# Designing an antibody against a YlmC/YmxH family sporulation protein

The target is a YlmC/YmxH family sporulation protein from Eubacteriales, possibly a single domain of it.

Target sequence: MRFWELSNKDVINCKNGHRLGCVGDLEIDVCKLCITDFYVPTGGKYCGCLGKKSEYKIPVGAVIRIGVDSILVDIDEKKCLVK

Starting antibody Fv, with heavy (HC) and light (LC) chains each numbered sequentially: VH: QVQLVQSGGEVKKPGASVKVSCKASGYTSKHYFVSWVRQAPGQGLEWMGWILVDFGVTNYEQKFQGRVTMTTDTSTGTAYMELRSLTSDDTAVYYCAREPASADHYFDPDDSQVWGQGTTVTVSS VL: DIQLTQSPDSLAVSLGERATINCKSSQSLYLESFDVDLLAWYQQKPGQPPKLLIYWGKNRASGVPDRFSGSGSGTDFTLTISSLQAEDVAVYYCQQSDDSGRTFGGGTKVDIK

All structures and binding outcomes here are computed predictions, with no measurements behind them.

## The CDR loops around the target

Q: With the starting design as the reference, what does LC D35E do?

A: It is predicted to leave binding about the same, so the reference stays. LC Asp35, in CDR-L1, has no lasting contact with the target, while the longer glutamate reaches target Lys53 and forms a salt bridge. The bridge may add little because water already stabilizes exposed charges well.

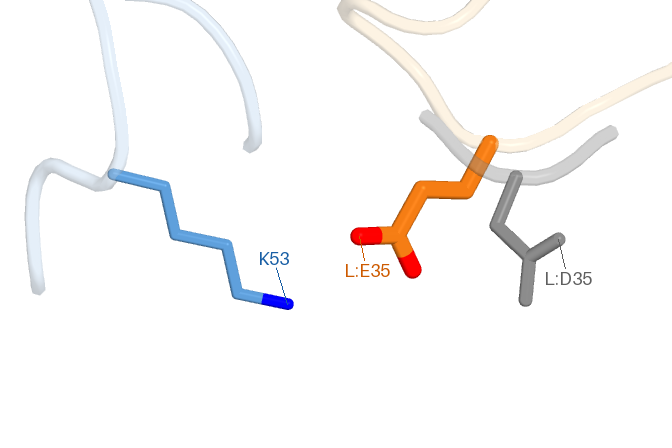
LC D35E is shown with target Lys53, with the old side chain gray, the new one orange and the target blue. The close-ups each come from a single predicted structure, whose polar contacts are dashed; a bond that most other predictions lack is treated as absent in the text.

Q: How does HC W50L/F55S/V57F, all within CDR-H2, fare?

A: The variant is predicted to bind far more weakly and is dropped. In the reference, HC Trp50 rests on target Gly17, HC Phe55 lies against target Arg65, Gly67, Ser70 and Leu72, and HC Val57 grazes Leu72. The variant cannot be placed reliably on the target. Losing two aromatic surfaces is a plausible cause, but the substitutions cannot be judged separately.

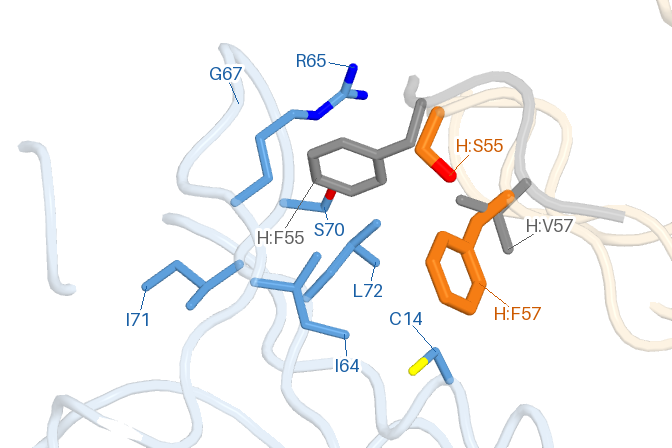
HC F55S and V57F are shown with target residues including Arg65, Gly67, Ser70 and Leu72.

Q: What happens with HC S102P in CDR-H3?

A: It is predicted to be harmless, without helping, and is not kept. HC Ser102 makes no persistent target contact, and proline only brushes target Gly17. The loop seems to accept a more constrained backbone here.

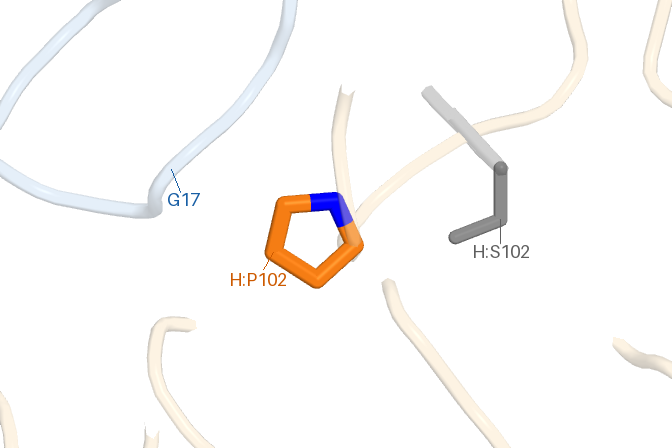
HC S102P is shown near target Gly17, with the old binder laid onto the new pose.

Q: What comes of combining HC S29D/L52I with LC F34D?

A: The modelled interface improves, and this variant becomes the reference. In CDR-H1, HC Ser29 just reaches target Asp69, whereas aspartate holds no contact. HC Ile52 sits against target Ile12, as leucine did. In CDR-L1, LC Phe34 leans on target Thr42 and Gly43, while Asp34 hydrogen-bonds to the Gly43 backbone. A polar group may suit that loop, but the gain belongs to the whole set.

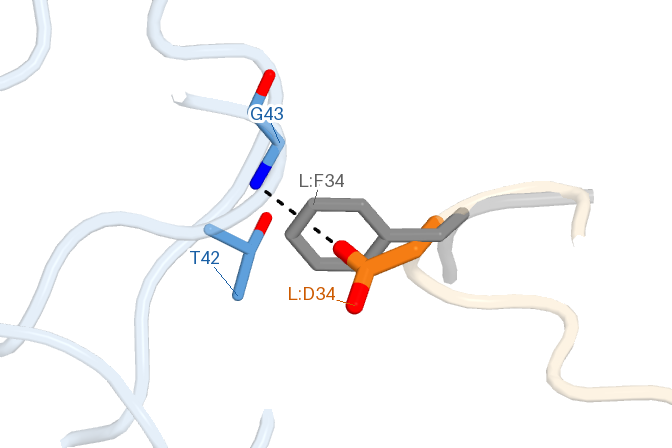
LC F34D is shown with target Thr42 and Gly43.

## The target's Arg65–Leu72 and Lys15–Gly21 stretches

Q: What is the effect of HC F55I alone?

A: It is predicted to diminish binding sharply, and the reference stands. HC Phe55 covers target Arg65, Gly67, Ser70, Ile71 and Leu72, and its backbone hydrogen-bonds to Arg65. With isoleucine, no dependable binding arrangement emerges. Hydrophobicity alone appears insufficient: a branched side chain probably cannot cover this patch as a flat ring does.

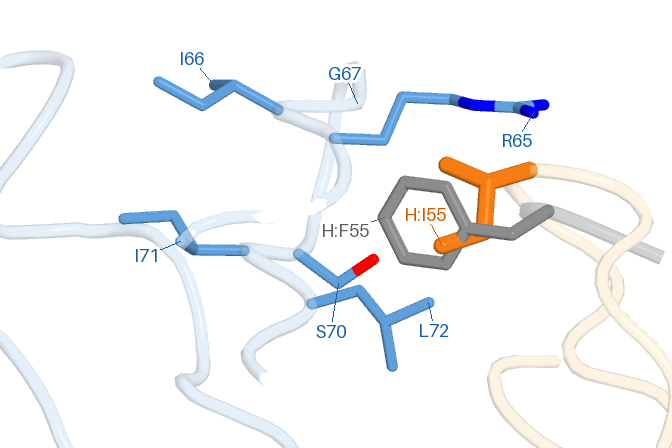
HC F55I is shown with target Arg65, Ile66, Gly67, Ser70, Ile71 and Leu72.

Q: How does the interface respond to LC S100I in CDR-L3?

A: The modelled interface deteriorates greatly, so serine stays. LC Ser100 lightly touches target Lys15 and Asn16. Isoleucine presses against Lys15, but HC Ile52 loses target Ile12 and LC Asp34 loses its bond to target Gly43. Added bulk may shift the whole antibody, gaining a local contact at the expense of distant ones.

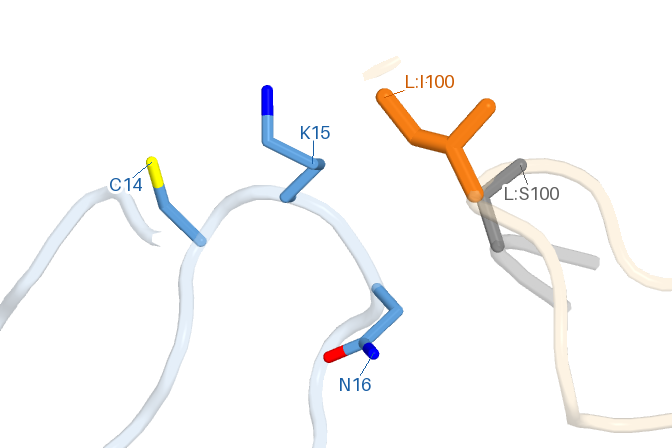
LC S100I is shown with target Cys14, Lys15 and Asn16.

Q: And LC S100Y at the same position?

A: This substitution is also predicted to be very harmful and is discarded. Serine's light touch on target Lys15 and Asn16 gives way to a complex with no trustworthy orientation. Together with the isoleucine result, this suggests there is little room beside that target loop.

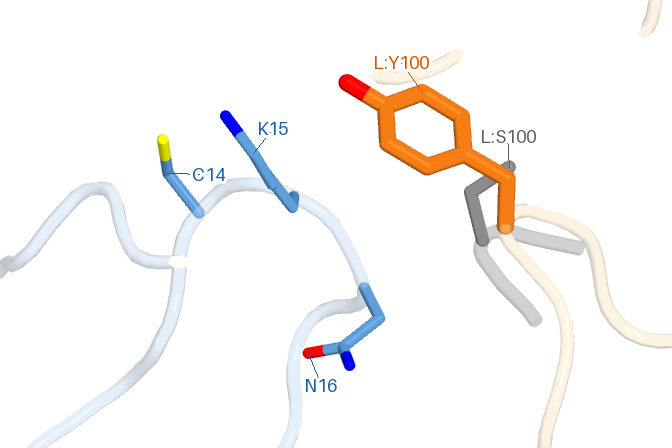
LC S100Y is shown with target Cys14, Lys15 and Asn16, with the variant laid onto the earlier design's pose.

Q: What does HC Y106K do together with LC D98R/R102T?

A: The variant is predicted to bind more weakly and is set aside. HC Tyr106, in CDR-H3, hydrogen-bonds to target Asp10 and contacts Arg19, Leu20, Gly21 and Lys45; lysine keeps only Leu20 and Gly21.

In CDR-L3, LC Asp98 makes a backbone hydrogen bond with target His18, whereas Arg98 lacks it and brings positive charge near target Lys78. LC Thr102 loses arginine's bond to the target Asn16 backbone, although LC Ser100 settles against Asn16. Lost hydrogen bonds and charge repulsion could both contribute.

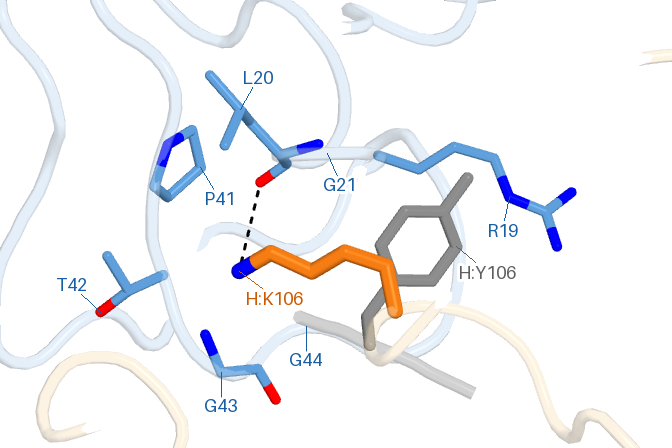
HC Y106K is shown with target residues including Arg19, Leu20 and Gly21.

## The target's Gly67–Ser70 turn and its surroundings

Q: What follows from HC D54E in CDR-H2?

A: It is predicted to boost binding and joins the reference. HC Asp54 hydrogen-bonds to target Ser70, close to the like-charged Asp69. Glutamate keeps both features, but also nestles against Gly67 and Asp69 and hydrogen-bonds to the backbone of Val68, Asp69 and Ser70. Its extra methylene probably lets the carboxylate reach the turn's backbone NH groups. This seems to outweigh HC Phe55 losing contact with target Ile71.

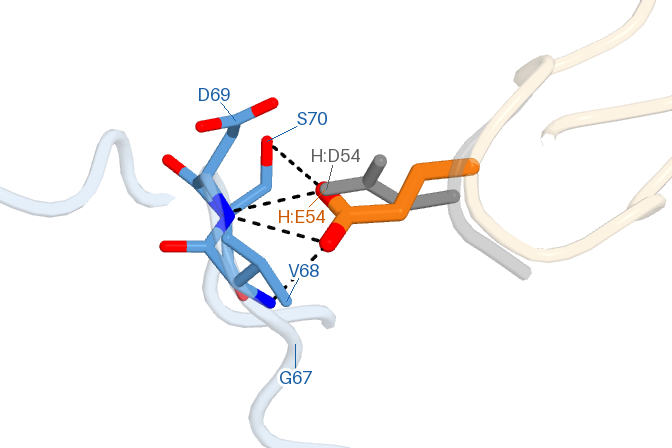
HC D54E is shown with target Gly67, Val68, Asp69 and Ser70.

Q: How does HC D108P with LC L38M/S100G compare?

A: The combination is predicted to diminish binding, leaving the reference unchanged. Proline removes the salt bridge from HC Asp108, in CDR-H3, to target Lys45. LC Met38 skims target His18 and LC Gly100 skims Lys15 and Asn16, much as their predecessors did.

Elsewhere, HC Ala101 gains contact with target Arg19, but HC Trp50, Ile52 and Tyr106 lose target Asn16, Ile12 and Arg19, respectively. Proline and glycine both alter backbone preferences and may reshape the loops, though no substitution can be singled out.

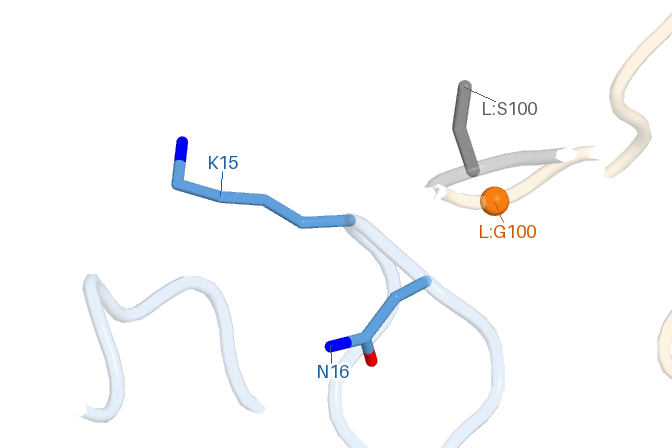
LC S100G is shown with target Lys15 and Asn16.

Q: What if HC I52L restores the starting residue?

A: Predicted binding is essentially unchanged, and isoleucine is retained. Either side chain makes a hydrophobic contact with target Ile12. HC Lys30 and Tyr32 also pick up interactions with target Asp10, without evident benefit. This hints that L52I was not the main source of the earlier combined gain.

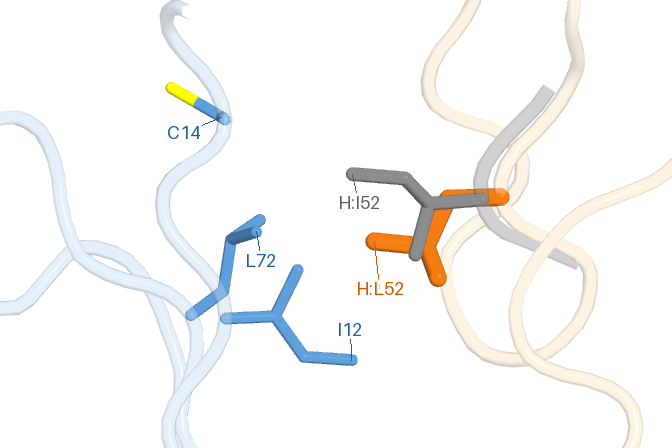
HC I52L is shown with target Ile12, Cys14 and Leu72.

## The heavy-chain loops and the target's Gly17 region

Q: What does HC F33L do in CDR-H1?

A: The variant is predicted to bind more tightly and becomes the reference. Phenylalanine and leucine both lie against target Gly17, and a new salt bridge appears elsewhere, between LC Glu32 and target Lys83. The smaller leucine may let the antibody seat better, but the local contacts do not explain the gain.

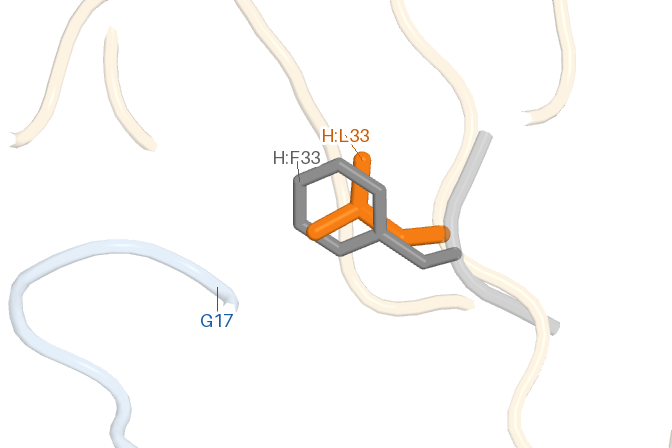
HC F33L is shown with target Gly17.

Q: Does HC A103L in CDR-H3 change anything?

A: It is predicted to be neutral and is not carried forward. Neither alanine nor leucine holds a contact with the target. The bridge from LC Glu32 to target Lys83 disappears at no apparent cost, which casts doubt on it as the explanation for the preceding gain.

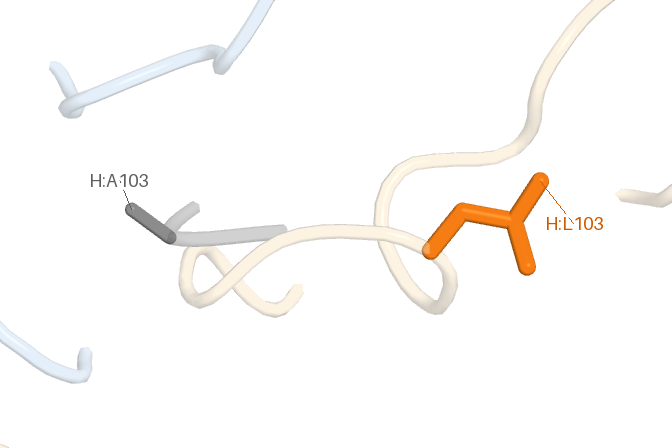
HC A103L is shown with the old binder laid onto the new pose and no target residue close enough to draw.

Q: What results from HC E54D with LC D34L/S97M?

A: The modelled interface deteriorates, and the reference holds. HC Asp54 keeps its bond to target Ser70 but loses glutamate's hold on the turn's backbone. LC Leu34 cannot make aspartate's hydrogen bond and only grazes target Gly43. LC Met97, like serine, bonds to target His18 through its own backbone. The result fits the earlier benefit of Glu54, although the light-chain substitutions may contribute.

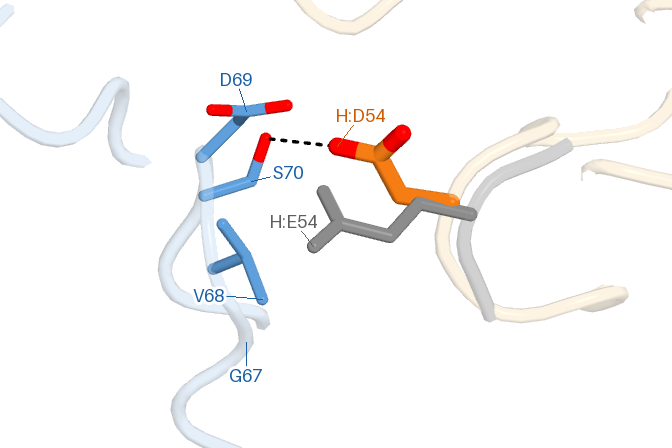
HC E54D is shown with target Gly67, Val68, Asp69 and Ser70.

Q: How does HC L33V/W50M/F55I fare?

A: It is predicted to bind much more weakly and is not adopted. In the reference, HC Leu33 meets target Gly17, HC Trp50 covers Asn16 and Gly17, and HC Phe55 spans the patch around Leu72. The variant's position on the target is too uncertain to assign contacts. F55I was already very harmful alone in the predictions, so this says little about the other substitutions.

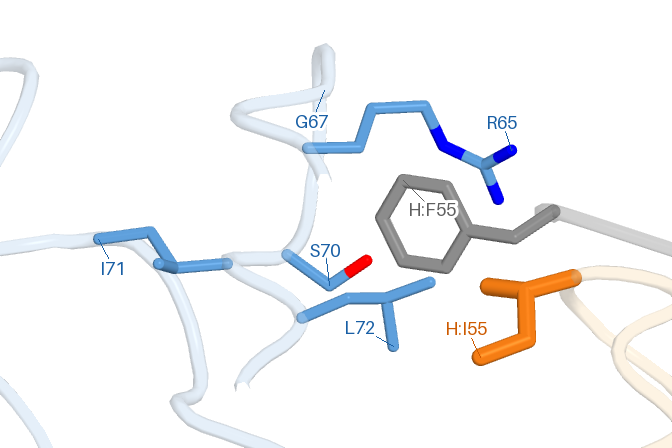
HC F55I is shown with target Arg65, Gly67, Ser70, Ile71 and Leu72.

## What this target asks of a binder

The best design carries HC S29D/F33L/L52I/D54E and LC F34D. It is predicted to bind far more tightly than the starting antibody, with moderate confidence in the modelled interface.

Final sequence: VH: QVQLVQSGGEVKKPGASVKVSCKASGYTDKHYLVSWVRQAPGQGLEWMGWIIVEFGVTNYEQKFQGRVTMTTDTSTGTAYMELRSLTSDDTAVYYCAREPASADHYFDPDDSQVWGQGTTVTVSS VL: DIQLTQSPDSLAVSLGERATINCKSSQSLYLESDDVDLLAWYQQKPGQPPKLLIYWGKNRASGVPDRFSGSGSGTDFTLTISSLQAEDVAVYYCQQSDDSGRTFGGGTKVDIK

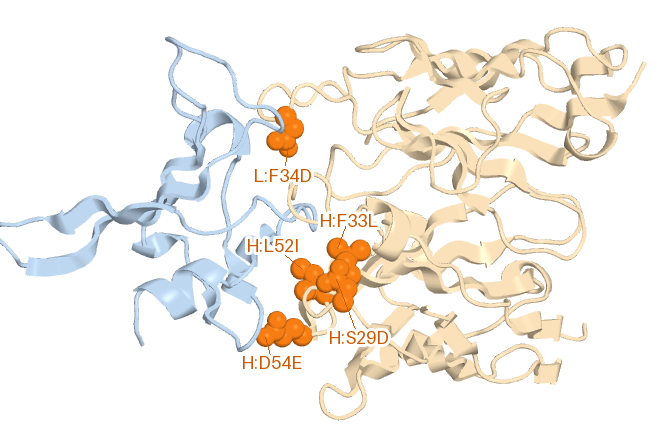
The final complex is shown with the target pale blue, the binder pale orange and the side chains that differ from the start as orange spheres.

The predictions most clearly favor a pair in CDR-H2: a flat aromatic ring at HC 55, across target Arg65, Gly67, Ser70 and Leu72, and glutamate at HC 54, long enough to reach the Val68–Ser70 backbone. Nearby, target Ile12 accepts either leucine or isoleucine at HC 52.

Against target Gly17, leucine is preferred to phenylalanine at HC 33. HC Trp50 also covers that loop and seems worth keeping, though it is never changed alone. The same caution applies to the hydrogen bonds from LC Asp34 to target Gly43 and from LC Arg102 to target Asn16. Target Arg19 is met by HC His31 and a salt bridge from HC Asp104, both untested.

The predictions argue against bulky residues at LC 100, where serine fits, and against giving up the ring at HC 55. They show little reward for an extra salt bridge at LC 35, or for the substitutions tried at HC 102 and 103.